# Nanobody mutations at the interface with a DUF1806 protein

The target is a DUF1806 domain-containing protein from the Terrabacteria group.

Target sequence: MQPISPEKIQPLLEHFCNRDVYLHLETTNGSYAVLRGEKTISVGSFVRNVVVRFERGMITGNGPYRVGLKMEHGWIYAEGLTDWDPASTENVLLMAGHDEEGRLMIAFQLSVTPFGTESGEKE

Starting nanobody (VHH) sequence, with residues numbered sequentially along each chain: QVQLVESGGGVVQAGGSLRLSCAASGSIYSINSMAWYRQAPGNVRRLVAAINSLDGYTNYEDSVRGRFTISRDNAENTVSLQMNSLKPEDTAIYYCNVIALLRRSGRFHESWGQGTQVTVSS

Predicted complex (target, then binder):
């Protein structure tokens, strides 16, 4: 991943609007241990392959960034975002956030297909 | 744990070709994207090429577009970079990058290779 350019993220968020998409959102304050494969309890939220439909997506801040997804009857916020994958498209957006010590604190991902399934160009 | 093994670097004359390869192994549930980055002396690490696992979308740095081709093999855990019409400006350390979900935790993980030197002589 590379540092977020909000001007590149905002158009991608807009392309995900008003369609059913899959969310991967994980937060943890146990990131110090879990990232190294240790068996610890994750303290936070873990969402994988939940279908969401949002009317508006916004990235704000000056680093770390916040992404807000406004839904018909609610919203989702992901804060502390620092990095993104430049292979992201209107069909898959991969972002993450790290603390000052470089530890993963948040992953925020949107996809038009479920995460962790066989997909793409495999023949 | 994810381990990356890079190969294919070396010294080549301008106009030549090299093929870099990177194999990912370990406790991988799924790979979300694979990429090559490079770092020339005195510069920051920058994207060369990336490929996502969803639709196989490829993204290239402008200076390599039409000369370099990123691809995944049938194993899906190996990414290659075919580098044609090499120039002295392509001289750098090339790093493999993998973004995955881990098997046991299902958590996000970004892995970097140790880097492989590519040197293009004039």
């Amino acid at each position: 991943m590379q540092p977020i350019s909000p001007e590149k993220i905002q158009p991608l968020l807009e392309h995900f609007c008003n369609r059913d998409v899959y969310l991967h959102l994980e937060t943890t304050n146990g990131s110090y241990a879990v990232l190294r494969g240790e068996k610890t309890i994750s303290v936070g939220s873990f969402v994988r392959n939940v279908v969401v439909r949002f009317e508006r997506g916004m990235i704000t801040g000056n680093g770390p960034y916040r992404v807000g997804l406004k839904m018909e009857h609610g919203w989702i916020y992901a804060e502390g975002l620092t990095d993104w994958d430049p292979a992201s498209t209107e069909n898959v957006l991969l972002m993450a956030g790290h603390d000052e010590e470089g530890r993963l604190m948040i992953a925020f991902q949107l996809s038009v297909t479920p995460f962790g399934t066989e997909s793409g160009e495999k023949e | 744990q994810v381990q990356l093994v890079e190969s294919g670097g070396g010294v080549v004359q301008a106009g030549g070709s090299l093929r870099l390869s990177c194999a990912a192994s370990g406790s991988i549930y799924s790979i979300n994207s694979m990429a090559w980055y490079r770092q020339a002396p005195g510069n920051v690490r920058r994207l060369v090429a990336a490929i996502n696992s969803l639709d196989g979308y490829t993204n290239y740095e402008d200076s390599v577009r039409g000369r370099f081709t990123i691809s995944r093999d049938n194993a899906e855990n190996t990414v290659s970079l075919q580098m044609n019409s090499l120039k002295p400006e392509d001289t750098a350390i090339y790093y493999c990058n993998v973004i995955a979900l881990l098997r046991r935790s299902g958590r996000f993980h970004e892995s970097w290779g140790q880097g492989t030197q590519v040197t293009v002589s004039s």

All structures and changes in binding described here are computational predictions, not measurements.

## CDR1 and CDR2 near target Gly116 and Val92

If Y29A is made in the starting binder, which is the first incumbent, predicted binding goes down. Binder Tyr29, in CDR1, rests against Gly116 in a loop near the target's C-terminus, whereas alanine keeps no lasting contact with the target. Glycine leaves the backbone exposed for a larger side chain to lie against, and a methyl group is probably too short to reach it. The mutation is not kept.

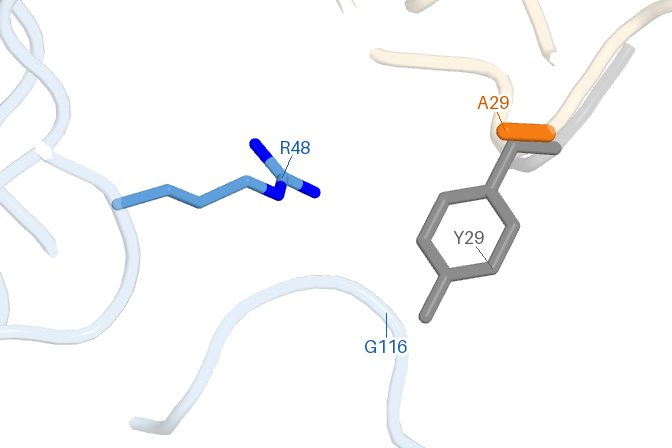
Y29A beside target Arg48 and Gly116, with the old side chain in gray, the new one in orange and target residues in blue. Dashes in these pictures mark polar contacts in a single prediction; only those that persist from model to model count as bonds in the text.

With L54I, binding is expected to stay about level with the incumbent. In CDR2, binder Leu54 lies against target Asn91, Val92 and Thr113, and isoleucine retains only Val92. The contacts with the polar Asn91 and Thr113 therefore seem to add little, as might be expected for an aliphatic side chain. The incumbent keeps its leucine.

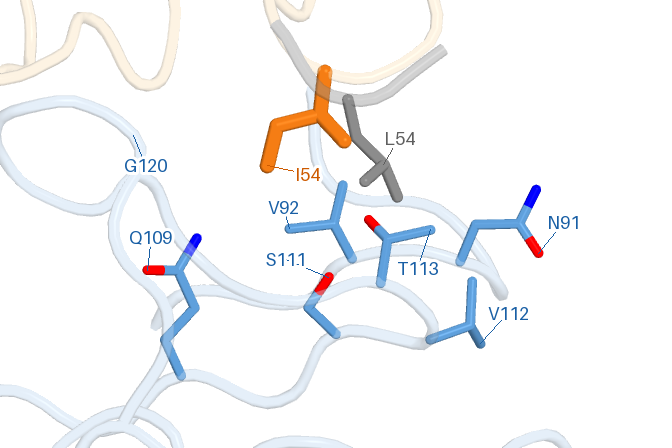
L54I with target Asn91, Val92 and Thr113.

For this binder, D55L is predicted to hinder binding. Binder Asp55, also in CDR2, forms a hydrogen bond with target Asn91, and the mutant cannot be placed on the target with confidence. Leucine has no polar group to continue that bond. Aspartate also often stabilizes tight turns, so the cost could lie in the shape of CDR2 as well as in the contact. Asp55 stays.

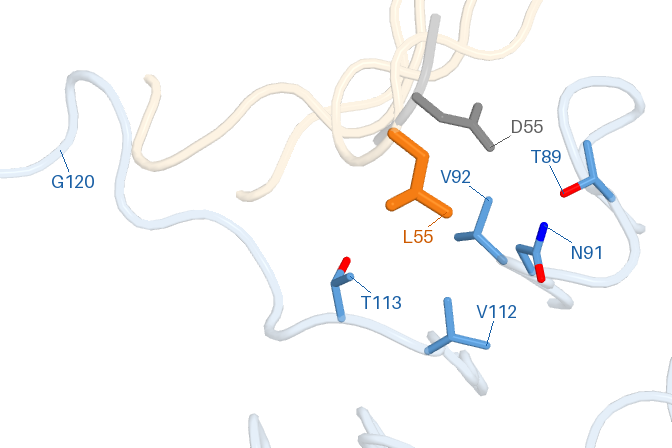
D55L with target Thr89, Asn91 and Val92.

## CDR3 and the polar contacts at target Glu26, Asp85 and Ala87

If the CDR3 mutation R104V is made, predicted binding stays essentially put. Neither the binder's Arg104 nor the valine replacing it engages the target persistently, which probably explains why removing a positive charge and shortening the side chain matter so little. The mutation is not carried forward.

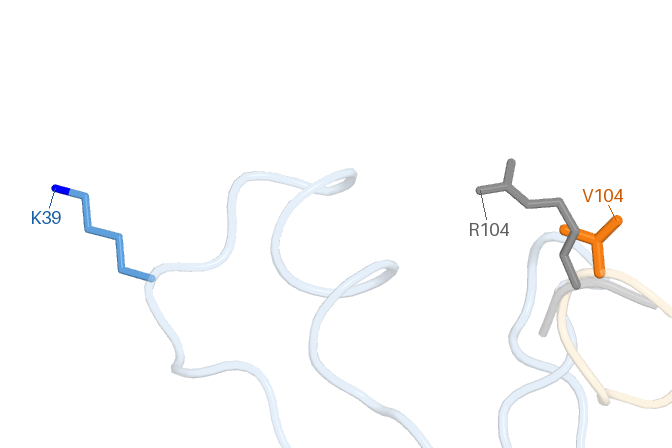
R104V with target Lys39.

For the N52M/G106Y/R107S mutant, binding is expected to fall far below that of the incumbent. In the incumbent, CDR2 Asn52 hydrogen-bonds to the backbone of target Ala87 and touches Val92. In CDR3, Gly106 only grazes target His24, Glu26 and Phe46, while Arg107 lies along Glu26 and Thr28 and forms a salt bridge with Glu26. The mutant has no reliable binding geometry. It removes polar groups from both loops and puts a large ring in place of glycine, so the loss cannot be assigned to one mutation, and none is retained.

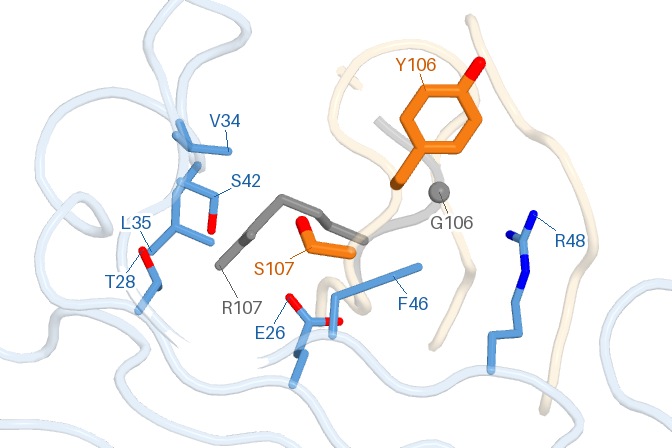
G106Y and R107S, overlaid on the earlier design's pose, with target Glu26, Thr28, Phe46 and Arg48.

On its own, N52L is predicted to hinder binding severely. Leucine is close to asparagine in size and shape, but it cannot make the hydrogen bond from binder position 52 to the backbone of target Ala87, and the model no longer settles on a trustworthy complex. Covering a backbone polar group without giving it a partner is generally costly, and that is a plausible cause here. It may also have contributed in the preceding mutant, which has methionine at this position. Asn52 remains.

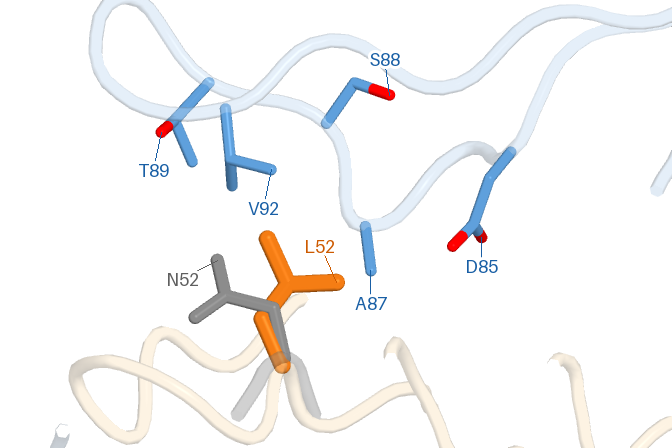
N52L, overlaid on the earlier design's pose, with target Asp85, Ala87 and Val92.

If S33M is introduced into CDR1, predicted binding drops sharply. The hydroxyl of binder Ser33 hydrogen-bonds to target Asp85, and with methionine the binder's placement becomes uncertain. The longer, nonpolar side chain would probably both crowd the site and deprive the carboxylate of a donor. The incumbent keeps serine.

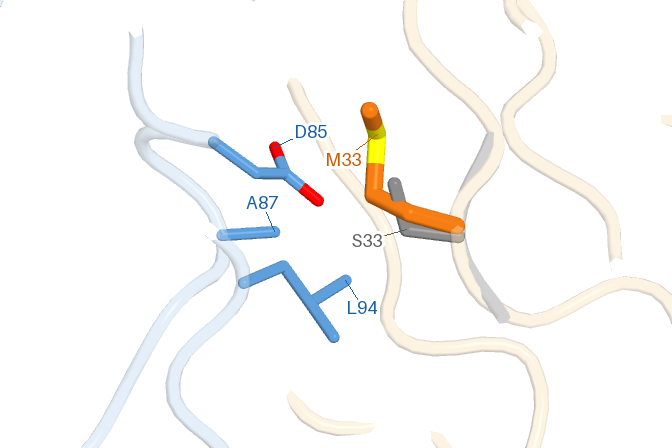
S33M, overlaid on the earlier design's pose, with target Asp85, Ala87 and Leu94.

With R107G, binding is expected to decrease relative to the incumbent. Glycine at binder position 107 only brushes target Glu26, giving up both the salt bridge and the contact with Thr28. Farther away, binder Leu54 loses touch with target Asn91 and Thr113, although L54I suggests that these contacts matter little. The missing charge pair is the likelier cause, perhaps along with greater flexibility in CDR3. Arg107 is retained.

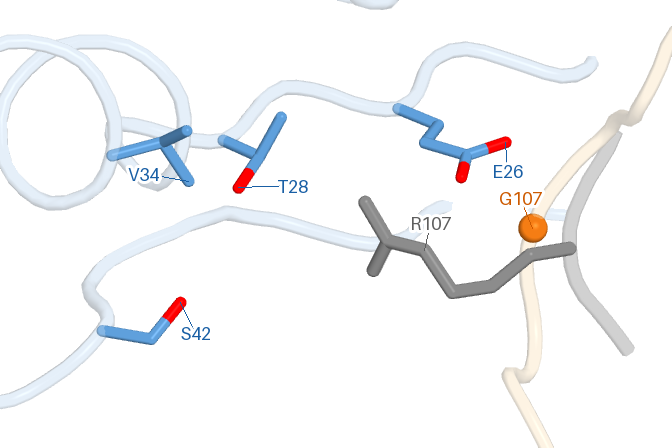
R107G with target Glu26, Thr28, Val34 and Ser42.

## The CDR loops along the target's strands and adjoining loops

For this binder, L54A/G56N/F108L is predicted to be roughly binding-neutral. In CDR2, Ala54 keeps only a faint contact with target Val92, and position 56 stays clear of the target as either glycine or asparagine. In CDR3, Leu108 lies against target His24 where Phe108 lay against Gln109, and the backbone hydrogen bond to Glu26 survives, consistent with its needing no particular side chain. Binder Arg103 also gains a salt bridge with target Glu121. These positions may be tolerant, or gains may be offsetting losses. The incumbent is unchanged.

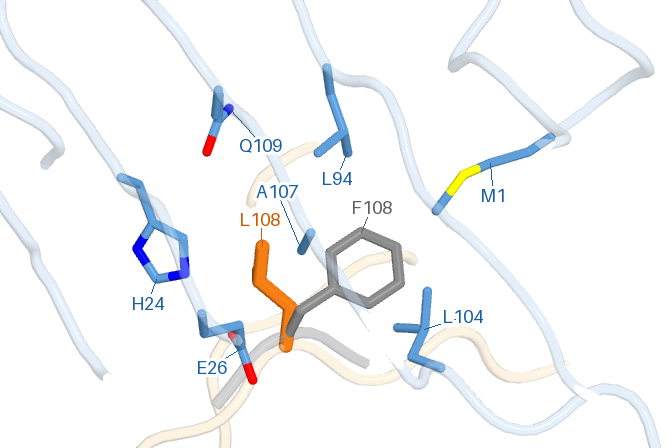
F108L with target His24, Glu26, Leu94 and Gln109.

If N32L/D55N/Y57L is made, predicted binding goes down steeply. In the incumbent, CDR1 Asn32 hydrogen-bonds to target Gln109, CDR2 Asp55 hydrogen-bonds to Asn91, and CDR2 Tyr57 rests on Thr89. No dependable complex emerges for the mutant. Leucine at position 32 cannot satisfy the glutamine amide, but the lost charge at 55 and the lost ring at 57 could contribute as well. All three mutations are dropped.

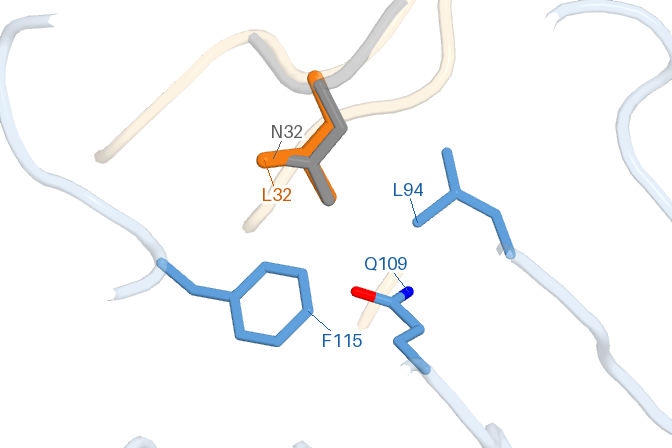
N32L, overlaid on the earlier design's pose, with target Leu94, Gln109 and Phe115.

For S53I/I99V/L101I, binding is expected to decrease greatly relative to the incumbent. Binder Ser53, in CDR2, has no regular partner on the target. In CDR3, Ile99 sits against target Met1, Asp85 and Leu94, and Leu101 against Arg48. The mutant's orientation on the target is unresolved, so its contacts offer no explanation. Valine might underfill the space beside Met1 and Leu94, or a bulky residue at 53 might distort CDR2, but this mutant does not separate the possibilities. It is set aside.

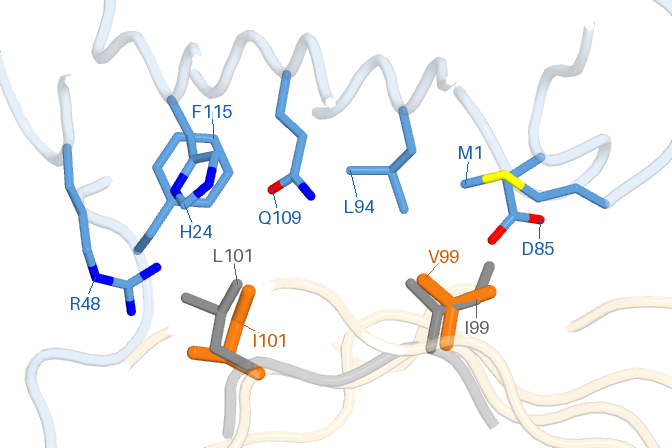
I99V and L101I with target Met1, His24, Arg48, Asp85 and Leu94.

N52I/I99L/R107F is predicted to hinder binding heavily. It removes the side chain with which binder Asn52 bonds to the backbone of target Ala87, reshapes binder residue 99 beside Met1 and Leu94, and replaces the arginine paired with Glu26 by an uncharged ring. The model finds no convincing arrangement of the two proteins. The result agrees with the single mutants at 52 and 107, but it says little about leucine at 99. The starting binder remains the incumbent.

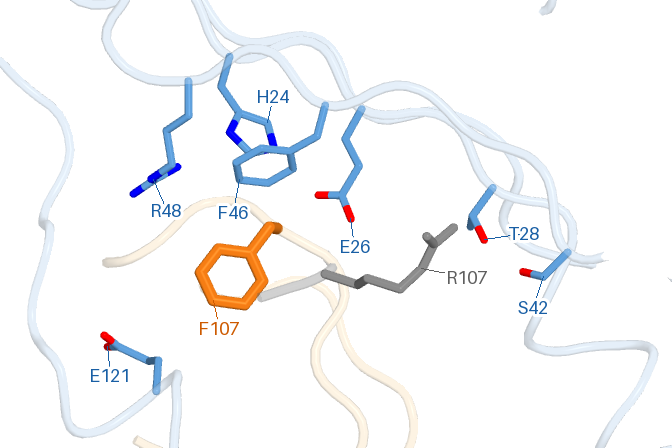
R107F with target His24, Glu26, Thr28, Phe46 and Arg48.

## The surfaces around target Arg48 and Ala87

If L101I is made alone, predicted binding goes up. Binder Leu101 rests on target Arg48, while isoleucine only skims His24 and Arg48, so the residue's own contacts do not explain the gain. New contacts appear elsewhere: binder framework residue Tyr37 meets target Met1, binder Tyr57 meets Ala87, and binder Arg107 meets Phe46. The β-branched side chain may let CDR3, and with it the whole binder, seat a little differently. The earlier loss with S53I/I99V/L101I thus probably involves one or both of its other mutations. The L101I mutant becomes the incumbent.

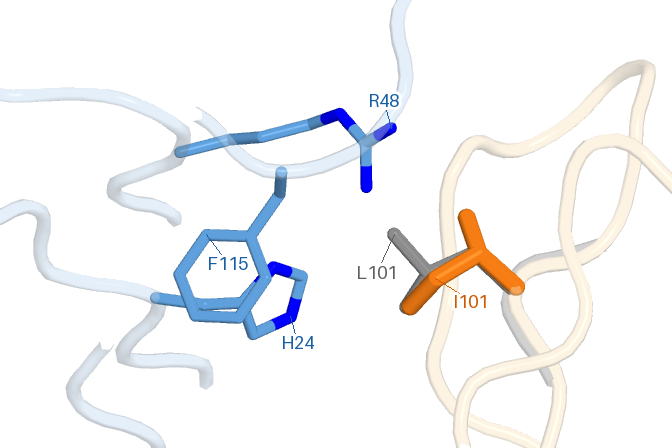
L101I with target His24, Arg48 and Phe115.

Once Y29L/L54I/G106E is added, binding is expected to increase relative to the incumbent. In the incumbent's model, binder Tyr29 covers target Gly116, Thr117 and Glu118 and hydrogen-bonds to the Thr117 backbone, whereas Leu29 makes only glancing contact with Arg48 and Lys122. Binder position 54 touches target Val92 with either side chain. Binder Gly106 merely grazes target His24, Phe46 and Arg48, but Glu106 lies against Arg48 and forms a salt bridge with it.

The new charge pair is the most plausible source of the gain, since L54I was neutral in the starting binder and Leu29 gives up contacts. No mutant isolates G106E, however. All three mutations pass into the new incumbent.

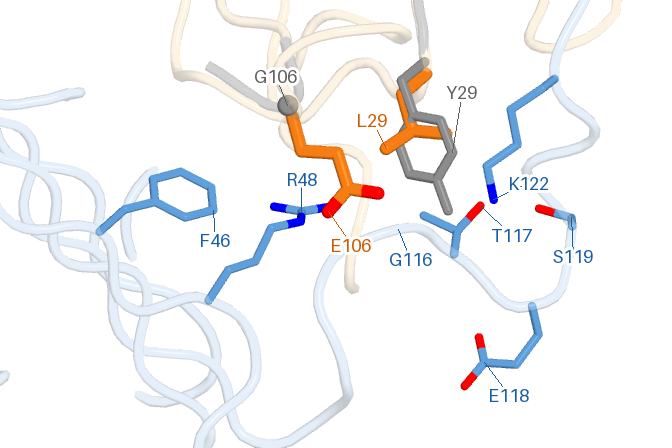
Y29L and G106E with target Arg48, Gly116, Thr117, Glu118 and Lys122.

For this binder, A50K is predicted to be a major hindrance to binding. Binder Ala50, at the base of CDR2, sits against target Ala87, and the lysine mutant cannot be docked with any certainty. A contact between two alanines implies a close approach, which would leave little room for a long side chain or for the water its charge needs. Ala50 is kept.

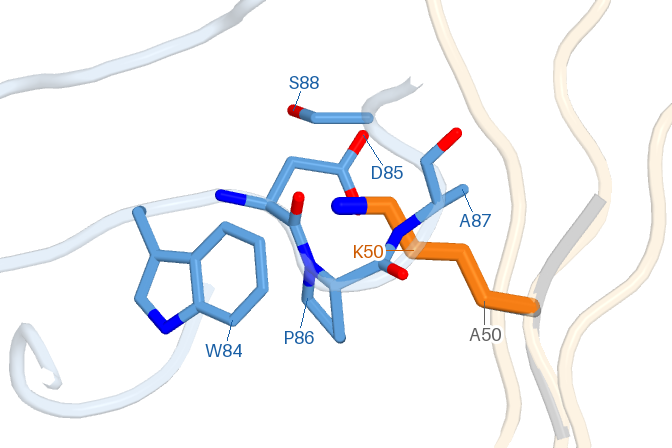
A50K, overlaid on the earlier design's pose, with target Asp85, Pro86, Ala87 and Ser88.

If I101W is made in the incumbent, predicted binding rises. Binder Ile101 now rests on target Arg48 alone, while tryptophan spans His24, Arg48, Gln109 and Phe115. The broad indole ring suits this mixture of aromatic, cationic and amide groups, and probably fills space that an aliphatic residue leaves open. Binder Glu106 also gains a backbone hydrogen bond to target Arg48, and binder Phe108 reaches Leu94, while binder Asp55 loses a hydrogen bond it had formed with Thr89. Trp101 is carried forward.

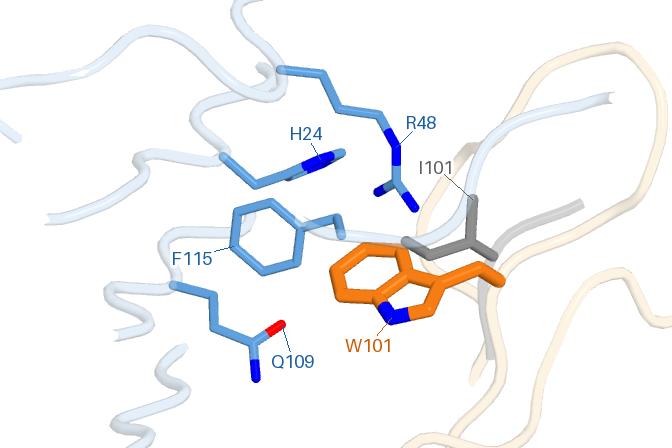
I101W with target His24, Arg48, Gln109 and Phe115.

With W101L, which restores the starting residue, binding is expected to fall well below the incumbent's. Leucine keeps the contact with target Arg48 but lets go of His24, Gln109 and Phe115, and the backbone hydrogen bond from binder Glu106 to Arg48 disappears. This large loss supports the inference that the indole both fills the site and helps to position the neighboring stretch of CDR3. Trp101 stays.

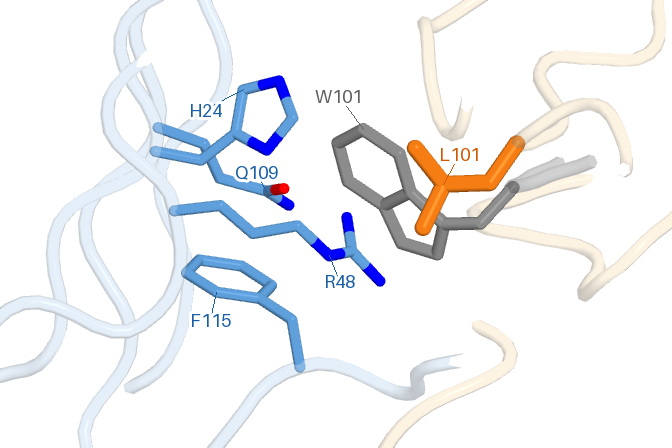
W101L with target His24, Arg48, Gln109 and Phe115.

A50H is predicted to hinder binding greatly. Histidine replaces the methyl group that binder Ala50 presents to target Ala87, and the resulting complex is too uncertain to interpret. Histidine and lysine differ in shape and usual charge yet fare alike, which points to bulk as their shared problem. The incumbent retains Ala50.

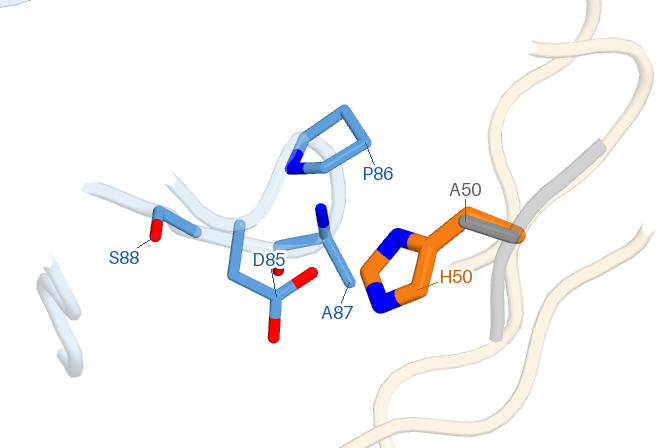
A50H, overlaid on the earlier design's pose, with target Asp85, Pro86, Ala87 and Ser88.

## The interface as a whole

The best design overall carries Y29L/L54I/L101W/G106E. Its interface is modelled with confidence, and it is predicted to bind far better than the starting nanobody.

Final sequence: QVQLVESGGGVVQAGGSLRLSCAASGSILSINSMAWYRQAPGNVRRLVAAINSIDGYTNYEDSVRGRFTISRDNAENTVSLQMNSLKPEDTAIYYCNVIAWLRRSERFHESWGQGTQVTVSS

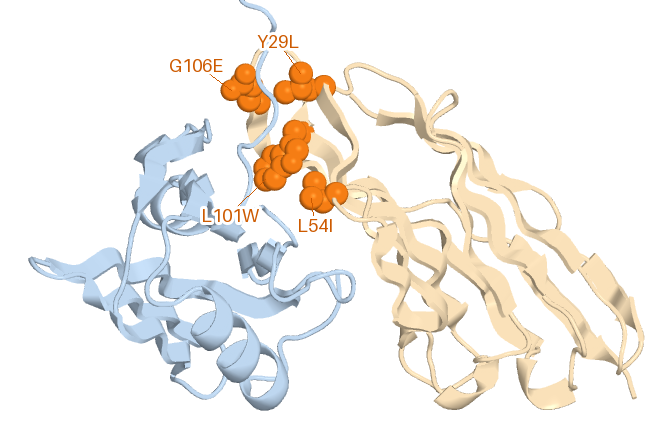
The whole final complex, with the target in pale blue, the binder in pale orange and the side chains that differ from the start as orange spheres.

The predictions favor a CDR3 that pairs a large aromatic residue with complementary charges. Tryptophan at binder position 101 covers target His24, Arg48, Gln109 and Phe115, and does better than the aliphatic residues tried there. Arginine at binder position 107 answers target Glu26. Glutamate at 106 answers Arg48 and also reaches Thr117 and the Glu118 backbone, though its benefit is inferred from a combined mutant. Binder Ile99 and Phe108 supply hydrophobic contact with target Met1 and Leu94, and binder Tyr37 and Glu110 hydrogen-bond to the Met1 backbone, but none of these is tested alone.

At the target loop from Asp85 to Thr89, the predictions favor small or hydrogen-bonding side chains: Ser33 for Asp85, Asn52 for the Ala87 backbone and Ala50 for the close approach to Ala87. Binder Asn32, which bonds to target Asp85 and Gln109, is also worth preserving, on weaker evidence. Binder positions 54 and 104 appear more permissive, and position 29 accepts leucine in combination although alanine alone is unfavorable. The changes to avoid are bulk at binder position 50, hydrophobic replacements at 33, 52 or 55, loss of the arginine at 107, and a return to leucine at 101.